The target is a nucleotidyltransferase domain-containing protein from Rhodococcus: MPEYIPEREALQKGVSRVAADAAQMRRIRADAKAKRARARVRDPERNRRLRELLIARSEDIAEVTVRYGATDISLFGSLARGDADQDSDIDLLVNLPGSYFDQALAMVELANELTELLGVRVDVSTRYLLAYRSDGGALRRRIECDEIPLTCLDF

The starting design is an 84-residue minibinder: DDEDDDDDDDRFVKYFAVSMLRFLKDIEQSKEVSEELKKEMYEAMAKMLALFMSNGGDDDDEEADRLMDIFENALLKYVEELAQ

Predicted structure:
């Protein structure tokens, strides 16, 4: 009487959970899209303060990033371009070791640890994940055009 | 108080990424689902995670919606195969 198959039940629970999470992700993305449509107000003072924070905490940042095996660490996004607003995050681009799965888990943990360290939200992207996107490398090229290696922020 | 809502959304995005990666591992190891459907699911989810984790903004919205539809359709196929 093979009415109960633990592997099948676990997969079905997983499908239900992921479907519910995907529905919530659609709502979060819709809200974020509405937020992006609002006019941004540039905040050059915040841009300067956040870059100065990165410089001031550079040894602490290095200690954390070394533990993750992170290399080729750059600032990108609005902070790198000099056009941050009062809500802007610190966006970092890194190389991380390991497979796609290893990097995705590590980037979440690294972002959380750096956010705790700096007291400002930090988002981390990896060069591998940018290359994996289905946009033919378009985002990667835009980011690479504007990125600033952290070792170059001395001013 | 919108700042508190934004923090909760950020936590959910990270939770969703981890949840999807764990589900990808479960799918990869399953013997009850065809290898073709596994590949379809894996590629759609991996591409979708790459978009969510790399913050491309408005340029990503159409591709994200397309990938979400592919993923949800593949989930329906999964349910049908598991029911057989």
């Amino acid at each position: 009487m093979p009415e109960y198959i633990p592997e099948r039940e676990a997969l079905q629970k997983g499908v239900s959970r992921v479907a519910a999470d995907a529905a919530q992700m659609r709502r979060i993305r819709a809200d974020a899209k509405a937020k992006r449509a609002r006019a941004r107000v540039r905040d050059p003072e915040r841009n300067r303060r956040l870059r100065e924070l990165l410089i001031a905490r550079s040894e602490d940042i290095a200690e954390v990033t070394v533990r993750y095996g992170a290399t080729d660490i750059s600032l990108f996004g609005s902070l790198a371009r000099g056009d941050a607003d009062q809500d802007s995050d610190i966006d970092l681009l890194v190389n991380l070791p390991g497979s796609y799965f290893d990097q995705a888990l590590a980037m979440v943990e690294l972002a959380n640890e750096l956010t705790e360290l700096l007291g400002v939200r930090v988002d981390v992207s990896t060069r591998y994940l940018l290359a994996y996107r289905s946009d033919g490398g378009a985002l990667r090229r835009r980011i690479e055009c504007d990125e600033i290696p952290l070792t170059c922020l001395d001013f | 108080d919108d700042e508190d809502d934004d923090d909760d959304d950020d936590r959910f995005v990270k939770y969703f990424a981890v949840s999807m990666l764990r589900f990808l591992k479960d799918i990869e190891q399953s013997k009850e689902v065809s290898e073709e459907l596994k590949k379809e699911m894996y590629e759609a989810m991996a591409k979708m995670l790459a978009l969510f984790m790399s913050n491309g903004g408005d340029d990503d919205d159409e591709e994200a919606d397309r990938l979400m539809d592919i993923f949800e359709n593949a989930l329906l196929k999964y349910v049908e195969e598991l029911a057989q």

The target site is mostly helical. It offers nonpolar surface around V15, V18 and M25 and around Y100, F101 and Y132, alongside the positive charges of R26, R29, R36 and R133. All structures and binding outcomes here are computed predictions, and none comes from an experiment.

Each round mutates the binder's parent sequence, the best design so far, and mutations carry forward only where stated. Residues belong to the binder unless marked as the target's.

## Round 1

V13 rests on target M25, D69 pairs with target R26, and L75 has no steady partner. What do V13L, D69E and L75F do?

Prediction: Computed binding goes down. All three preserve chemical character while adding bulk, but no reliable pose emerges to show which matters.

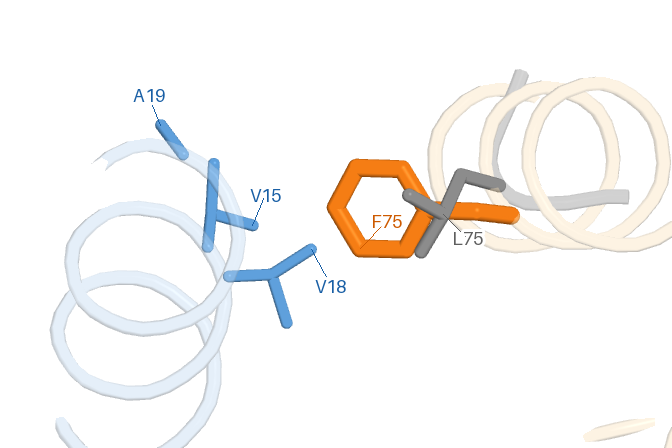
L75F near target V15, V18 and A19, with the old side chain gray, the new one orange and target residues blue. The close-ups each come from a single predicted structure, whose polar contacts are dashed; the text goes by what most predictions agree on, which may be fewer bonds.

## Round 2

V18 touches target L105, while M53 meets target M107 and hydrogen-bonds through its backbone to target S125. How do V18M and M53N fare?

Prediction: Predicted affinity holds about level, and the parent sequence stays. The variant's placement is too uncertain to say why.

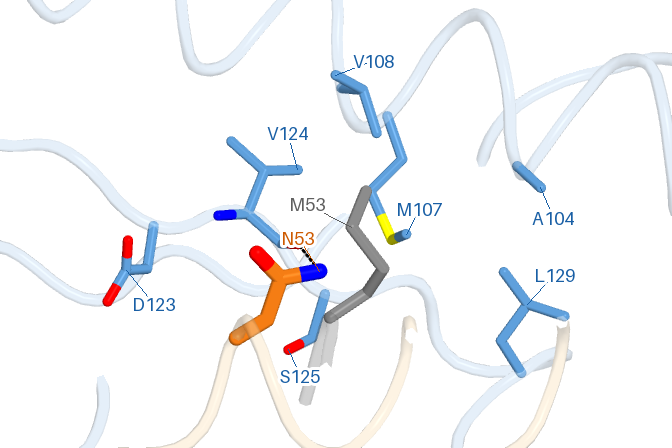
M53N among target M107, V108 and S125.

## Round 3

F23 lies against target G14, V15 and V18. Y15 grazes target R17 and D21, and G56 brushes target R133, L139 and R142. What follows from Y15Q, F23R and G56D?

Prediction: The trio is predicted to impair binding. Putting arginine's charge on a nonpolar patch may be costly, though there is no dependable structure to check.

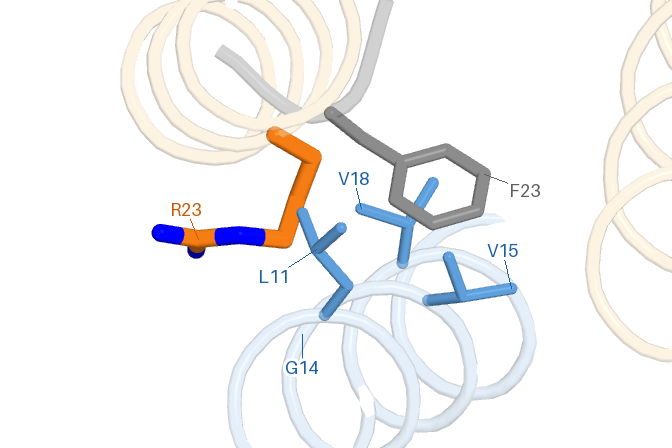
F23R beside target L11, G14, V15 and V18.

## Round 4

Y42 has no stable contact, E72 forms a salt bridge with target R26, and L82 touches target Q12. What about Y42F, E72K and L82F?

Prediction: Predicted affinity falls. Lysine might repel target R26, but the pose is unresolved and the other mutations could contribute.

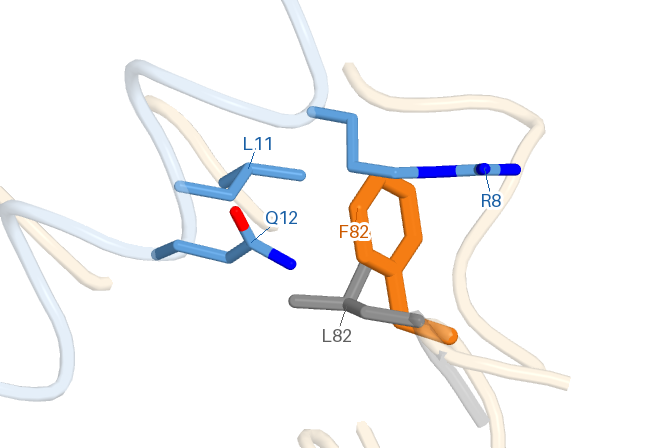
L82F, overlaid on the earlier design's pose, near target R8, L11 and Q12.

## Round 5

In the binder's loops, K31 skims target E7 and D59 pairs with target R142. How do the aromatic replacements K31F and D59Y perform?

Prediction: Computed binding drops, with no trustworthy pose. Tyrosine cannot reproduce aspartate's salt bridge, which is one possible cost.

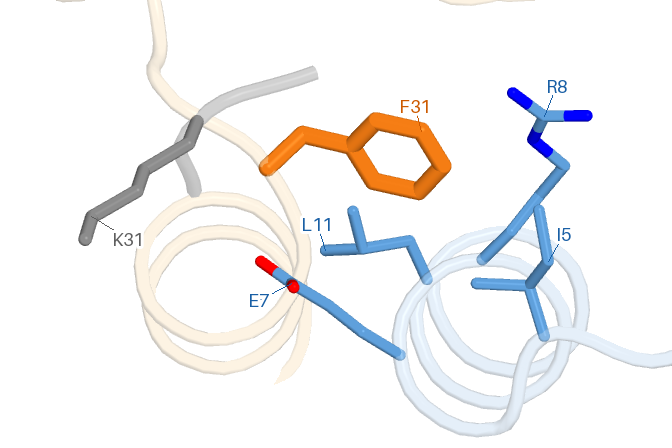
K31F, superimposed on the earlier design's pose, near target I5, E7, R8 and L11.

## Round 6

A46, in the second helix, sits against target Y100 and Y132, its backbone hydrogen-bonded to the former. What does A46L do?

Prediction: Predicted affinity rises, and A46L enters the parent sequence. Leucine contacts both tyrosines and probably covers their rings more fully than alanine's methyl group. Elsewhere, Y15 gains a hydrogen bond to target D21, while A50 loses its packing against target R133.

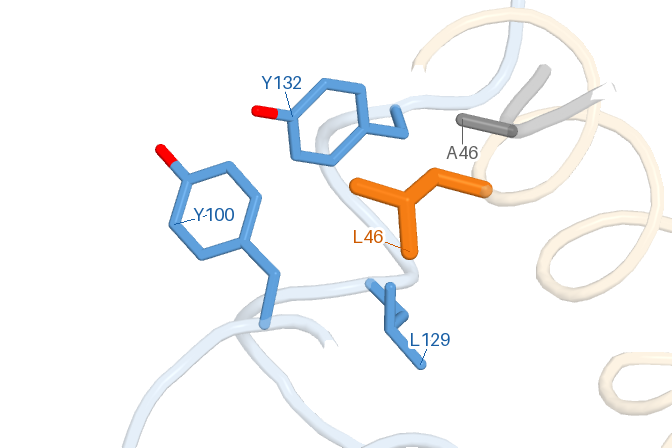
A46L with target Y100, L129 and Y132.

## Round 7

With L46 lying against those tyrosines, what happens when L46G removes its side chain?

Prediction: Computed binding goes down, so leucine stays. Glycine hardly reaches either ring, and the Y15 hydrogen bond disappears. Leucine now outperforms both smaller residues, suggesting that nonpolar bulk matters here.

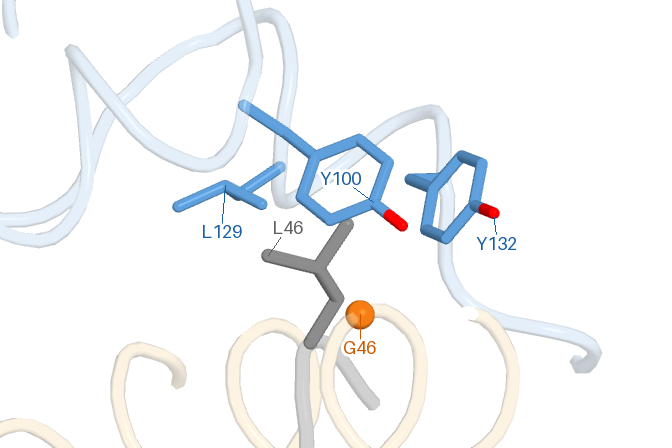
L46G with target Y100, L129 and Y132.

## Round 8

K14 contacts target V108, E32 pairs with target R8 near target E7, and L51 leans on target R133. Where do K14W, E32W and L51D lead?

Prediction: Together they are predicted to impair binding. W14 still meets target V108, W32 touches target I5 and R8, and D51 hydrogen-bonds to target S134. Salt bridges to target R8, R36 and R133 are lost, however, and may outweigh the new contacts.

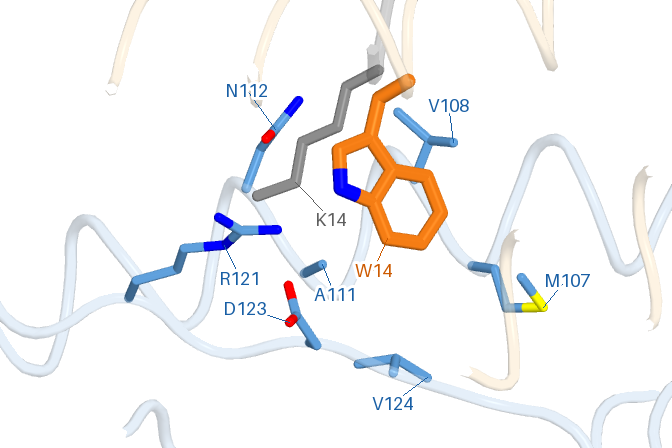
K14W among target V108, A111, R121 and D123.

## Round 9

E32 and D59 form salt bridges with target R8 and R142 respectively, and A64 touches target R29. What comes of E32L, D59L and A64V?

Prediction: Predicted affinity falls steeply, and the binder cannot be placed with confidence. Removing acids that face arginines is a plausible cause, although valine's added bulk could also matter.

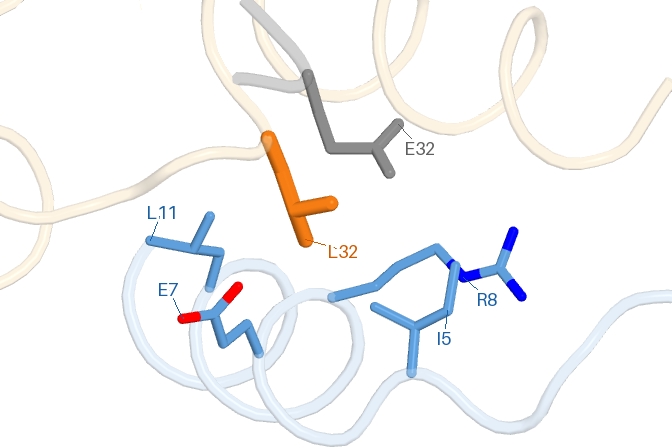
E32L near target I5, E7, R8 and L11.

## Round 10

D9 touches target I28 near the like-charged target D31, L24 lacks a steady contact, and K47 rests on target Y132. How do D9S, L24Y and K47E fare?

Prediction: Computed binding goes up, and all three carry forward. E47 adds a salt bridge to target R133 and hydrogen bonds to target S134. Y24 reaches target F101, and S9 removes a likely repulsion. Each makes chemical sense, but their contributions cannot be separated.

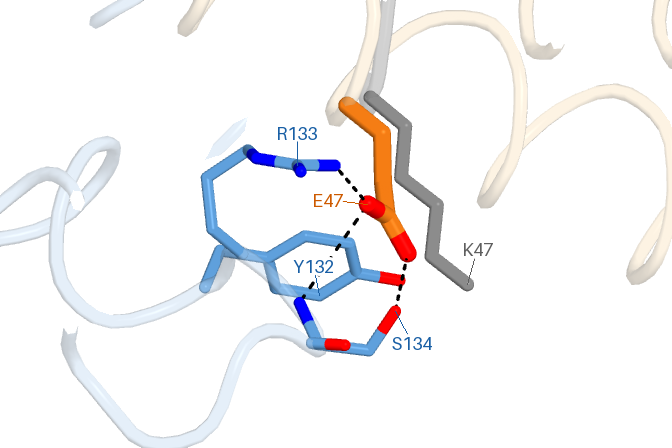
K47E beside target Y132, R133 and S134.

## Round 11

Y24 meets target F101, K31 grazes target E7, and L82 now lies against target R8, L11 and Q12. What do Y24W, K31V and L82F bring?

Prediction: Predicted affinity falls sharply. W24 keeps its partner, V31 has none, and F82 loses target Q12. Elsewhere, D6 loses a salt bridge to target R121. These modest shifts do not readily explain so large a decline.

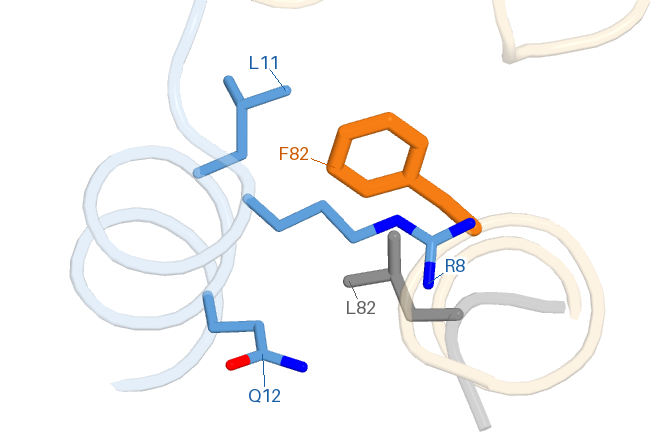
L82F against target R8, L11 and Q12.

## Round 12

F12 nestles among target D21, Q24, M25 and I28, while K31 only brushes target E7. What if F12L accompanies K31V?

Prediction: The pair is predicted to impair binding severely, leaving no credible pose. Leucine may cover less of the target helix than the ring does. Yet K31V appears in both this decline and the previous one, so F12L cannot take sole blame.

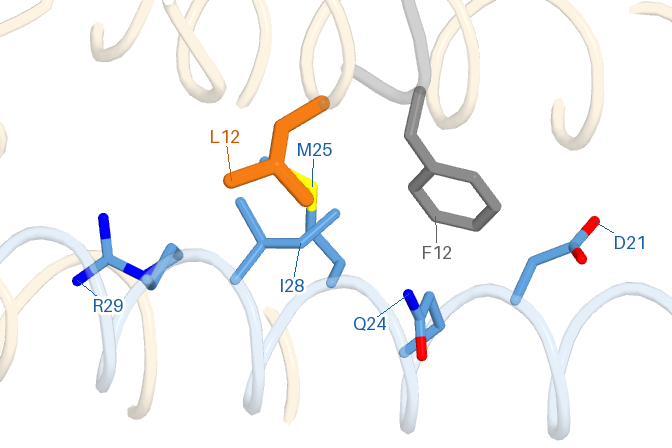
F12L, placed on the earlier design's pose, with target D21, Q24, M25 and I28.

## Round 13

L49 now makes only glancing contact with target A104, M107 and L129, and loop residue N55 has no regular partner. What is the effect of L49V and N55E?

Prediction: They are predicted to improve binding, and both join the parent sequence. V49 settles on target A104, while Y42 and M45 gain contact with target F101. The shorter valine may let the second helix sit closer. E55 lies against target D91, a like charge, so its contacts suggest no obvious benefit, but neither mutation is tested alone.

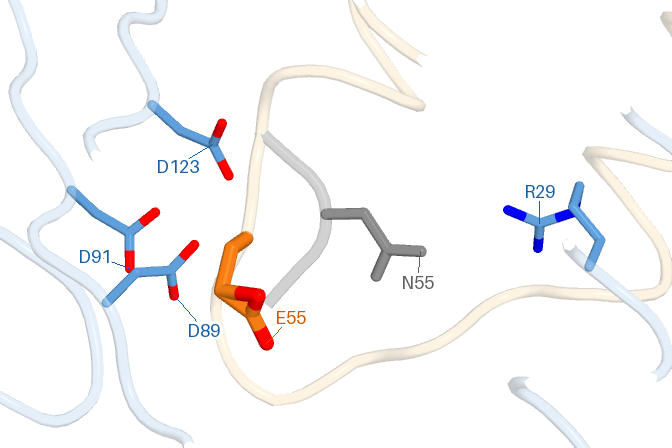
N55E near target R29, D89, D91 and D123.

## Round 14

M53 contacts target M107 and V108, with a hydrogen bond from its backbone to target S125. What does the similarly nonpolar M53L do?

Prediction: Computed binding goes down sharply. Leucine keeps both packing partners but loses the hydrogen bond, and S19 loses one to target D21. Methionine's flexible chain may suit this particular fit. That inference is limited, since M53N with V18M makes little difference on the earlier parent sequence in round 2.

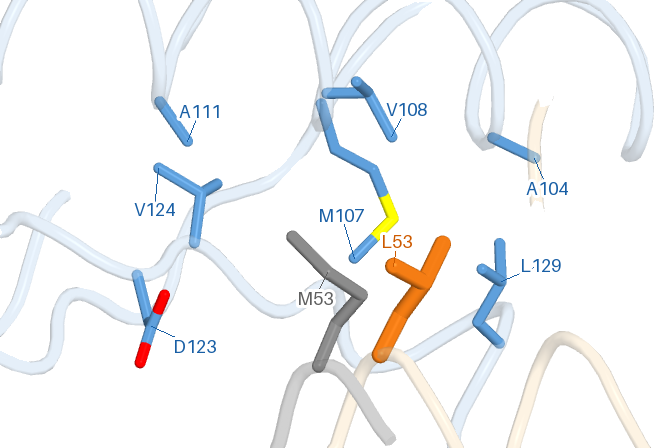
M53L among target A104, M107, V108 and V124.

## Round 15

D6 pairs with target K35 near target D87, L51 now just skims target R133, and E55 abuts target D91. How do D6E, L51E and E55Q turn out?

Prediction: Predicted affinity falls a long way, even though E51 gains a salt bridge to target R133 and Q55 removes a like-charge pairing. E6 loses its bridge to target K35, and E47 no longer packs against target R133. Those losses may contribute, but the cause remains unclear.

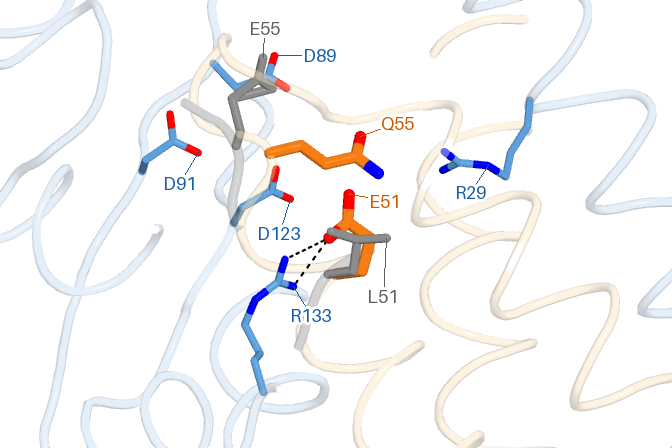
E55Q and L51E with target R29, D91, D123 and R133.

## Round 16

V13 rests on target M25, and loop residue G56 has no lasting contact. What happens when V13L and G56A each add a carbon?

Prediction: Computed binding drops heavily. L13 still touches target M25, and A56 grazes target L139 and R142, but F52 loses target M25 and D59 loses target R36. Leucine may crowd its neighbours, consistent with round 1, or alanine may restrict the loop.

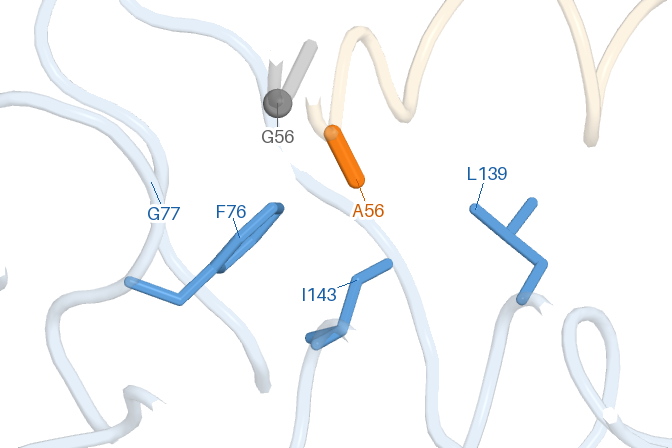
G56A near target F76, G77, L139 and I143.

## The design and its interface

The best design carries D9S, L24Y, A46L, K47E, L49V and N55E. It has a confidently modelled interface and is predicted to bind far better than the start.

Its sequence is: DDEDDDDDSDRFVKYFAVSMLRFYKDIEQSKEVSEELKKEMYEAMLEMVALFMSEGGDDDDEEADRLMDIFENALLKYVEELAQ

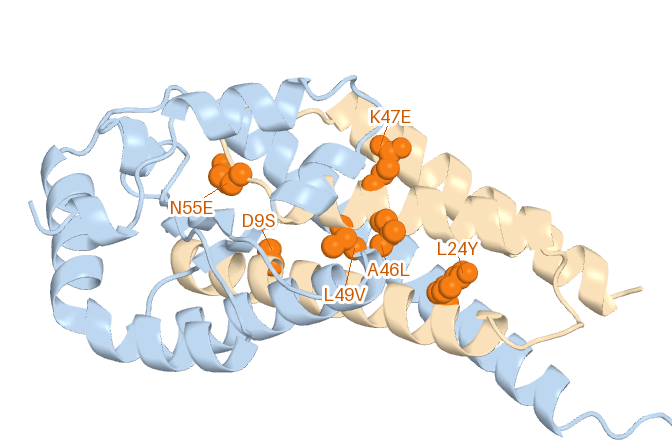
The final complex, with the target pale blue, the binder pale orange and side chains that differ from the start as orange spheres.

What, then, does this target want? The predictions favor nonpolar coverage of two surfaces. On one, F12, F16, F52 and M68 surround target M25, while F23 and F71 cover target V18. On the other, L46 meets target Y100 and Y132, V49 meets target A104, M53 meets target M107 and V108, and Y24 and Y42 meet target F101. Single mutations support leucine over smaller residues at 46 and methionine over leucine at 53. The other preferences rest on grouped mutations or modelled contacts alone.

Around these surfaces, the predictions favor acids facing arginines: E32 at target R8, E47 at target R133, D59 and D61 at target R36, and D65, D69 and E72 at target R26. They disfavor combinations that remove such acids, replace the rings at 12 or 23, or enlarge V13. Even a conservative swap or an added salt bridge needs judging by what happens across the whole interface.